The binder covers a largely hydrophobic surface formed by neighbouring helices and the loop that follows them, with charged side chains along its rim. This surface belongs to a transcriptional regulator SgrR N-terminal HTH domain-containing protein from Thermoactinomycetaceae.

Target sequence, which may be one domain of the protein: MNIIEYYLLLRLQYQEYRCHQSFYVSLNELARVLCCSTRNVKRLLRKMVDDQLIFFKPGGGRGKRSKLQFRRPLHHVFPLYIQFLIQQGQFREAVRWIKREGIPAKVREQCYRELLRHLSFPGIPLHEINGFQQHPFPVTPTMIASSTGKWYLVERND

Starting minibinder, 68 residues: QEARKRETRRILEPINIPLVAFILDILEDMLKRAIERGDPPEVLEHIAEQVEVARAVLARKRIYHGLQ

Modelled complex:
Amino acid sequence: MNIIEYYLLLRLQYQEYRCHQSFYVSLNELARVLCCSTRNVKRLLRKMVDDQLIFFKPGGGRGKRSKLQFRRPLHHVFPLYIQFLIQQGQFREAVRWIKREGIPAKVREQCYRELLRHLSFPGIPLHEINGFQQHPFPVTPTMIASSTGKWYLVERND
Amino acid sequence: QEARKRETRRILEPINIPLVAFILDILEDMLKRAIERGDPPEVLEHIAEQVEVARAVLARKRIYHGLQ
């Protein structure tokens, strides 16, 4: 499981917190959410910090909660991850993620439209009605940046 | 709309049964969520039209290949 999948698991578990909100969690709680040991949680959190997905401040002792803050909105990261799955040909996995609870409706629609477009199914141009218009999902490599399962959240290096 | 249905049939006809079934699954979930969201009737009708065509194509392909 790549680091973006772990980030998405956290986003869906703690979906009540926005990117400008920090909150307190224990490593044991995070270990349950990520289905790994507390040592692996520390390693994963460090990678998420290095990839600019979170701010994380360790609690500093036994019984002390750590402080976590998301840096990337779900509506930004989720489509990039779906695009990565599409580029890897993992269409069924992409749909499985799209169907999960907690995905905002506009994000889900965008992901379905991109998936259908990638499959050369042209038949839904009118799904732009409700102002859902758009820009296709990002298709440039710099926004997905992974060929071996590593993934960068690259803001296009503007 | 008959033009849209013909175009959809043209796109789906040459592709294999598993892929048509996969596309139908996506369309059905889109329709379900559009209904739950309360989208305008014309949006619901458009998605339902595409679902109907995909179902018909899938059923014909399964009969032709003896799959039921």

In the starting design, the binder's second helix made most of the contacts, its first helix lay against target Phe121 and Pro122, and its third reached the backbone of target Gly123. All structures were computed, not measured, as was each verdict on whether a change strengthened, weakened or maintained binding. Each round was built on and compared with the baseline, the best design up to that point.

## Round 1: A21E

A21E left predicted affinity about the same. Neither Ala21, in the binder's second helix, nor the glutamate that replaced it kept up any contact with the target, which probably explains why a charge was tolerated. The binder did move: its Ile23 met target Leu119, while Ile11 left target Pro122 and Arg33 lost its hydrogen bond to the backbone of target Lys99. The change was not kept.

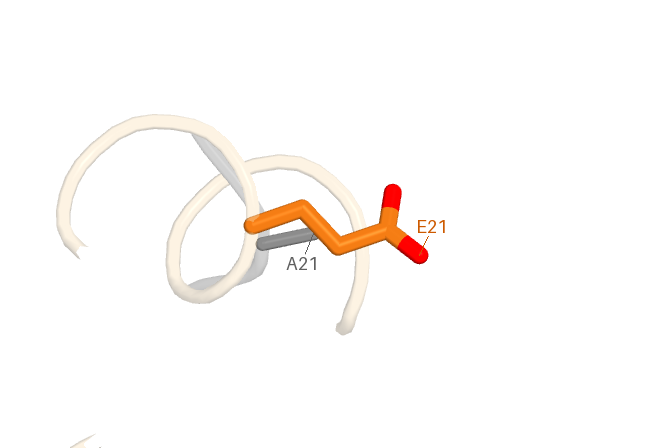
A21E, with the old binder overlaid on the new pose, the old side chain gray and the new one orange; target residues, blue in other close-ups, are too distant to appear. Dashes in these pictures mark polar contacts in a single prediction; only those that persist from model to model count as bonds in the text.

## Round 2: L27R

With L27R, the design ranked about level with the baseline, which stayed in place. Leu27 in the second helix had rested against target Phe121, whereas the arginine lay against target Leu116 in a shifted pose. Arginine has a long aliphatic stem beneath its charged tip, so one hydrophobic contact may simply have replaced another.

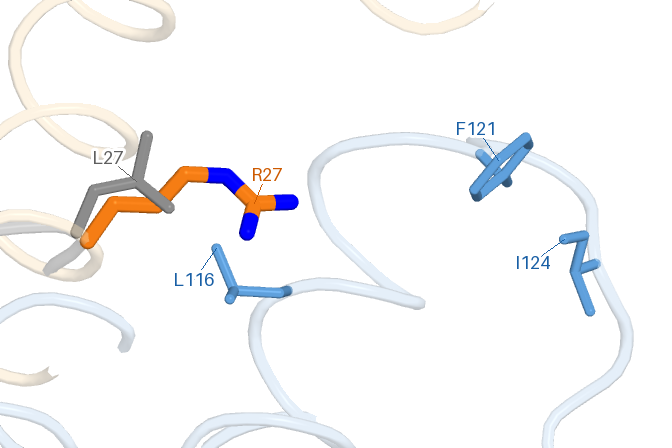
L27R among target Leu116, Phe121 and Ile124.

## Round 3: Q50E

Q50E brought a large predicted loss and was dropped. Gln50, in the binder's third helix, only grazed target Phe121 and Gly123, and the glutamate variant could not be placed reliably on the target. Glutamate has nearly the shape of glutamine but carries a charge and lacks its side-chain hydrogen-bond donor. That may be costly beside a nonpolar loop, although such light contacts do not account for the size of the loss.

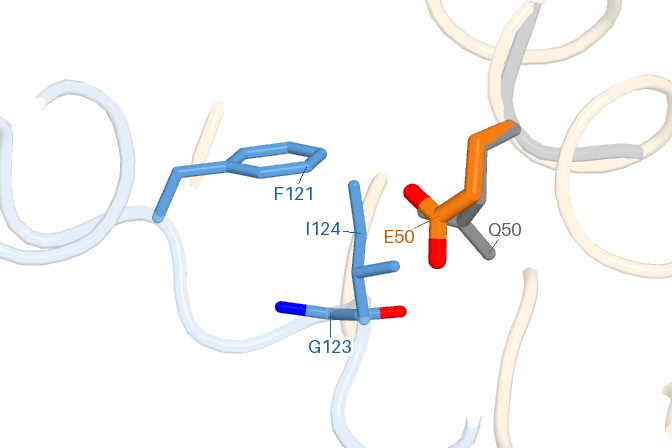
Q50E overlaid on the baseline pose, with target Phe121, Gly123 and Ile124.

## Round 4: D25W

Predicted affinity decreased with D25W, so the baseline stood. Asp25 in the second helix had formed a salt bridge with target Lys99. Tryptophan instead spread over target Val95, Ile98, Lys99 and Tyr112, and the pose changed. Binder Pro18 reached target Phe91, and binder Phe22 exchanged target Arg92 for Ile86 and Ala94. In the first helix, Ile11 and Leu12 came away from target Pro122 and Phe121, respectively. The added hydrophobic packing apparently did not repay the loss of the charge pair and the loop contacts.

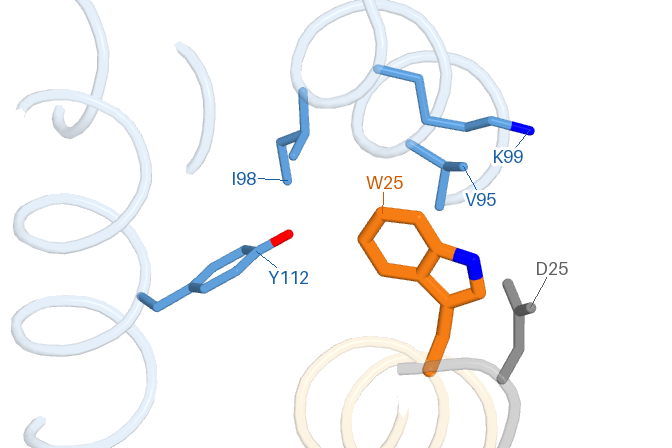
D25W beside target Val95, Ile98, Lys99 and Tyr112.

## Round 5: R4Y

The R4Y variant ranked worse and was set aside. Arg4, near the start of the binder's first helix, had no lasting contact with the target, and tyrosine only brushed target Gly123. The change removed a positive charge and added an aromatic ring, but the contacts offer no clear reason for the result.

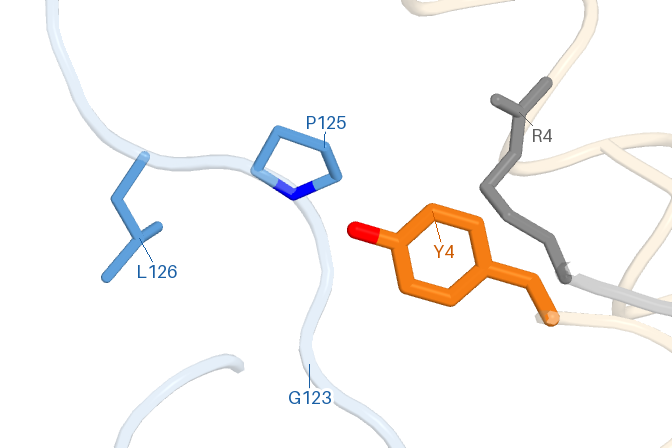
R4Y near target Gly123, Pro125 and Leu126.

## Round 6: I26L

I26L was predicted to bind far worse and was not retained. Ile26 sat in the middle of the second helix, nestled among target Val95, Tyr112, Leu115 and Leu116. With leucine there, no dependable model of the complex emerged. The two side chains match in size and are similarly hydrophobic, but isoleucine branches closer to the backbone, which suggests that this pocket selects for shape.

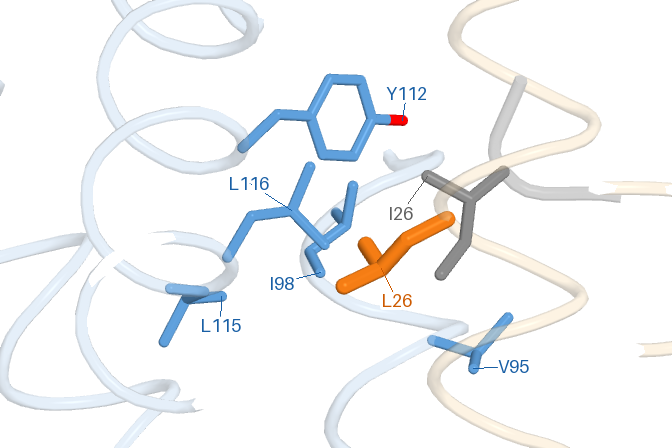
I26L surrounded by target Val95, Ile98, Tyr112, Leu115 and Leu116.

## Round 7: M30F

Predicted affinity was much lower with M30F, and methionine stayed. Met30, a helical turn beyond binder Ile26, lay against target Tyr112 and Ile124, spanning a helix and the loop. The placement of the phenylalanine variant was uncertain. A flexible, unbranched methionine can bend into a gap that a rigid ring may be unable to fit.

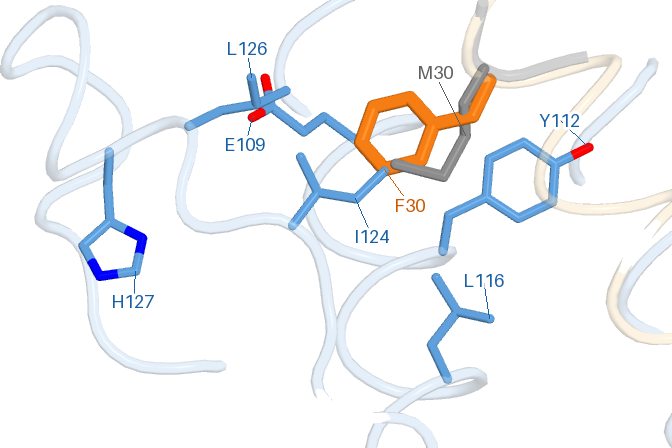
M30F with target Glu109, Tyr112, Leu116, Ile124, Leu126 and His127.

## Round 8: D25L

D25L ranked far worse than the baseline and was discarded. It removed the salt bridge between binder Asp25 and target Lys99, and left no trustworthy pose from which to read new contacts. Both hydrophobic replacements at this position had now lowered predicted affinity, pointing to the value of the charge pair. Tryptophan may have compensated in part through its broader surface.

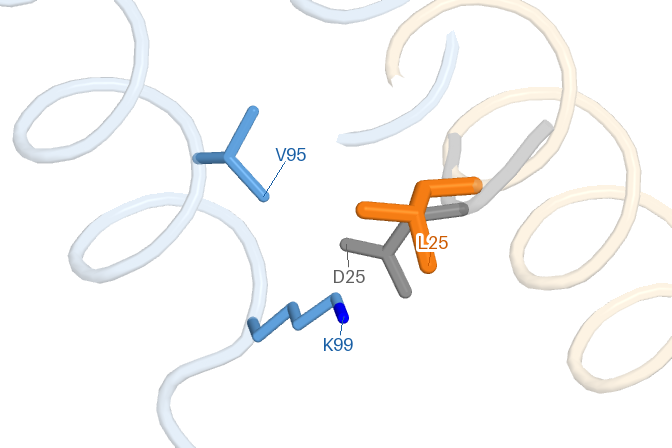
D25L superimposed on the baseline pose, next to target Val95 and Lys99.

## Round 9: I26Y

A large predicted loss followed I26Y, leaving the baseline as it was. Whereas binder Ile26 had fitted against target Val95, Tyr112, Leu115 and Leu116, the tyrosine variant found no well-defined position on the target. Its larger ring and polar hydroxyl are plausibly a poor match for this hydrophobic pocket. Together with I26L, the result suggests a narrow preference for the shape of isoleucine.

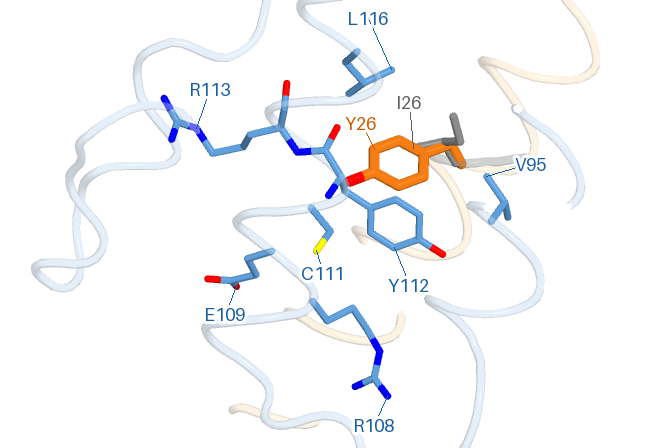
I26Y overlaid on the baseline pose, with target residues including Val95, Glu109, Tyr112 and Leu116.

## Round 10: D29L

D29L sharply decreased predicted affinity and was not carried forward. Asp29 in the second helix had leaned on target Lys99 and Tyr112 and made a hydrogen bond to the tyrosine. The leucine variant's pose was too uncertain to interpret. Leucine's side chain cannot make that bond, and it offers no negative charge to the nearby lysine, so either deficit could have contributed.

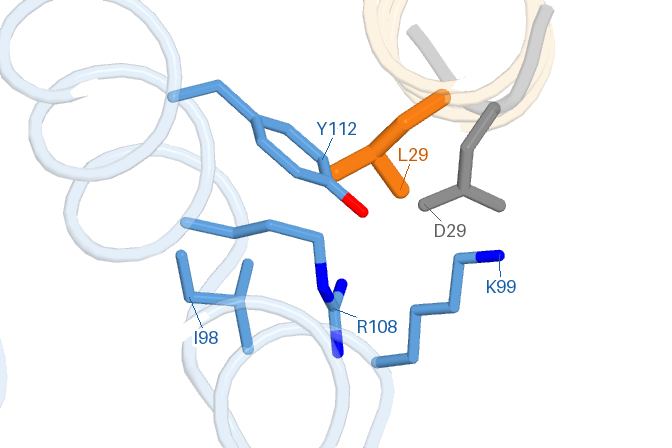
D29L placed on the baseline pose, among target Ile98, Lys99, Arg108 and Tyr112.

## Round 11: M30Y

The design carrying M30Y was predicted to bind worse and did not replace the baseline. Tyrosine preserved the methionine's contacts with target Tyr112 and Ile124, and added packing and a hydrogen bond with target Glu109. Binder Leu27 also reached target Leu116. These extra contacts do not explain a loss, but both aromatic replacements fared worse than methionine, consistent with a need for flexibility. The hydrogen bond may be why tyrosine cost less than phenylalanine.

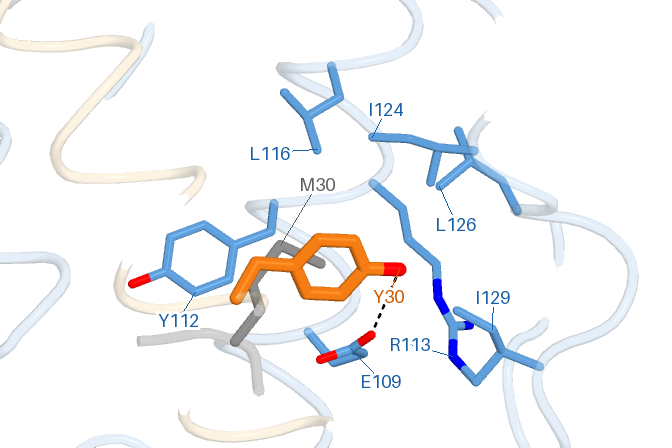
M30Y with target residues including Glu109, Tyr112, Leu116 and Ile124.

## Round 12: Q50T

Q50T gave much lower predicted affinity, and glutamine was retained. Binder Gln50 had only skimmed target Phe121 and Gly123, yet the threonine variant had no reliable binding position. Threonine is neutral, so charge alone cannot explain the losses at this site. Both replacements removed glutamine's amide, which may matter for the binder's own structure or its approach to the loop.

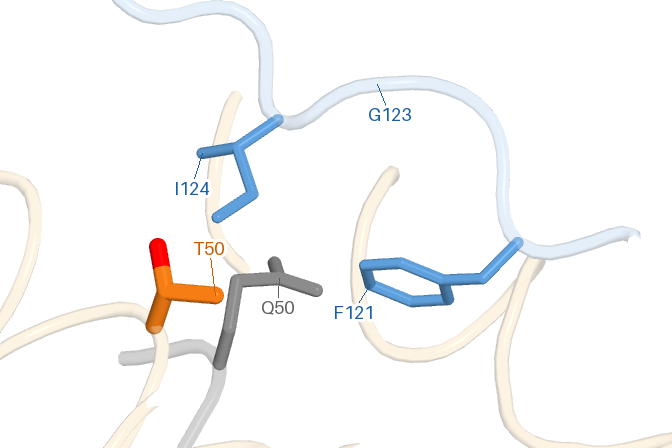
Q50T alongside target Phe121, Gly123 and Ile124.

## Round 13: R4K

R4K produced a predicted loss and was dropped. Neither arginine nor lysine engaged the target consistently. In an altered pose, binder Leu19, Ile23 and Met30 gained contacts with target Phe91, Leu119 and Leu116, respectively, while binder Arg33 lost its hydrogen bond to the backbone of target Lys99. Keeping the positive charge was evidently not enough, and the contacts leave open why arginine outranked both lysine and tyrosine.

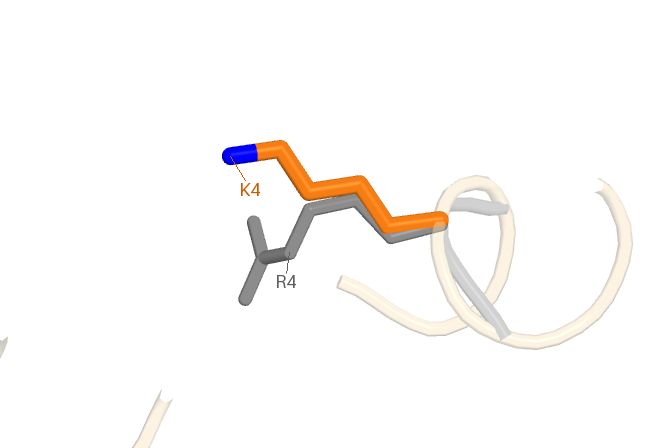
R4K, with the old binder overlaid on the new pose and no target residue near enough to show.

## Round 14: L27A

With L27A the design ranked worse, so leucine remained. Binder Leu27 had packed against target Phe121, whereas alanine made only a glancing contact with target Ile124. Since arginine was tolerated here, the position seems to need a side chain long enough to reach the target's hydrophobic surface.

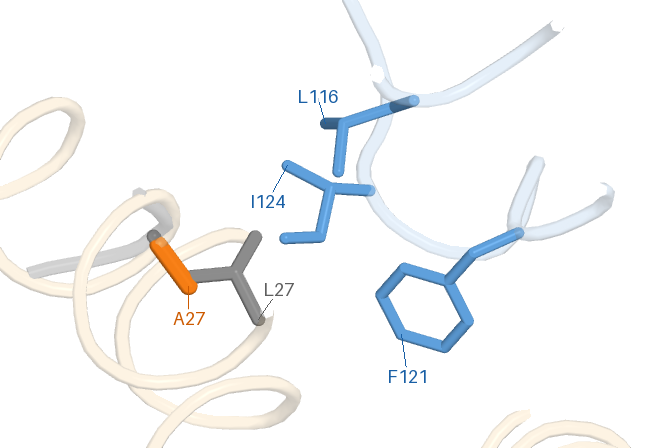
L27A near target Leu116, Phe121 and Ile124.

## Round 15: I47L

I47L brought a large predicted gain and became the baseline. Ile47 in the third helix had made no persistent target contact, and leucine only just reached target Arg113. The binder settled differently, however. Its Asn16 and Val20 met target Phe121 in place of Leu12 and Ile23, Ile23 moved to target Leu126, and Ile11 left target Pro122. The faint direct contact hardly explains the gain. Leucine generally suits helices better than isoleucine, so it may have acted through the stability or packing of the binder's own helices.

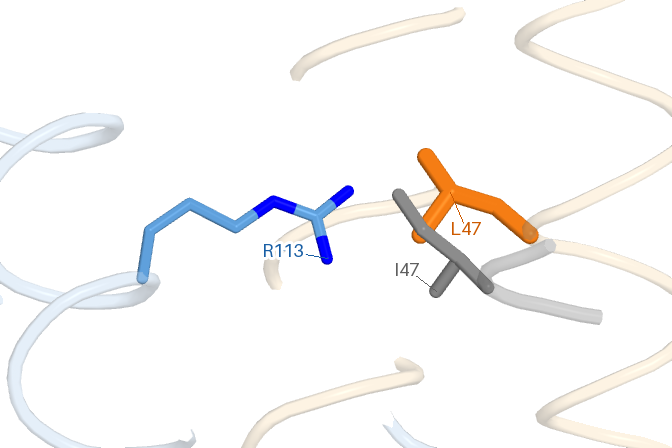
I47L near target Arg113, with the old binder overlaid on the new pose.

## Round 16: F22I

Added to the I47L baseline, F22I increased predicted affinity and was kept. Phe22 in the second helix had contacted target Phe91, Arg92, Val95 and Leu119, while the smaller isoleucine retained only Phe91 and Arg92. The pose moved again. Binder Thr8 and Leu12 took over from Asn16 and Val20 at target Phe121, binder Ile15 reached target Ser120, and binder Ile23 left target Leu126. Less bulk at this position may have let the first helix sit more favourably against the target loop.

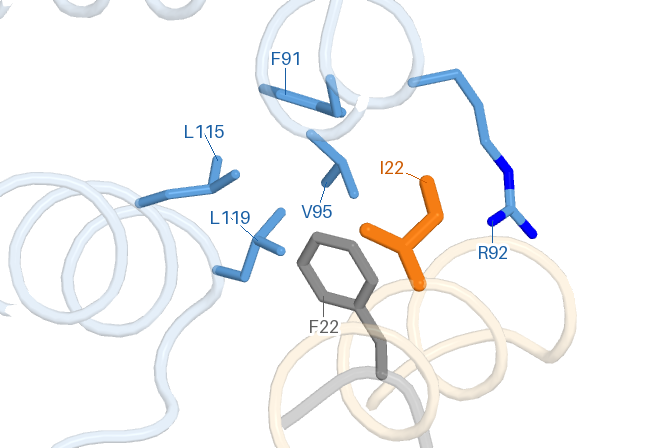
F22I with target Phe91, Arg92, Val95, Leu115 and Leu119.

## The resulting design and the target's preferences

The best design overall carried I47L and F22I. It ranked far better than the start, and its interface was predicted with confidence.

Final sequence: QEARKRETRRILEPINIPLVAIILDILEDMLKRAIERGDPPEVLEHLAEQVEVARAVLARKRIYHGLQ

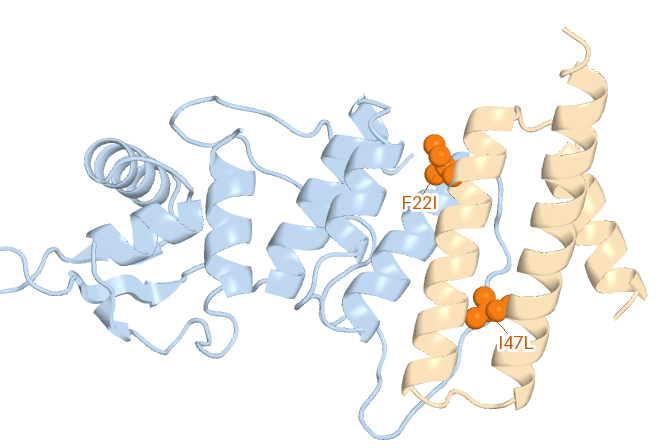
The whole final complex, with the target pale blue, the binder pale orange and the side chains that differ from the start as orange spheres.

The predictions favoured a second helix with closely fitted hydrophobic side chains. At its centre, binder Ile26 occupied the pocket of target Val95, Tyr112, Leu115 and Leu116, and flexible Met30 lay against target Tyr112 and Ile124. Binder position 27 did best with a long side chain, and position 22 with isoleucine rather than phenylalanine against target Phe91 and Arg92. Along the rim, the preference was for acidic residues: binder Asp25 paired with target Lys99, and binder Asp29 hydrogen-bonded to target Tyr112.

The target loop formed the rest of the site. Its Phe121 was surrounded by binder Thr8, Ile11, Leu12, Ile23, Leu27 and Gln50, and its Pro125 met binder His46 and Leu47. The predictions preferred Leu47, Gln50 and Arg4 in the binder even though these positions began with little or no target contact, so such sites should not be assumed free to vary.

On the computed evidence, a binder should avoid leucine or tyrosine at 26, aromatic rings at 30, alanine at 27, and hydrophobic replacements for the aspartates at 25 and 29. Fit and polar pairing appeared to count for more than extra bulk against this surface.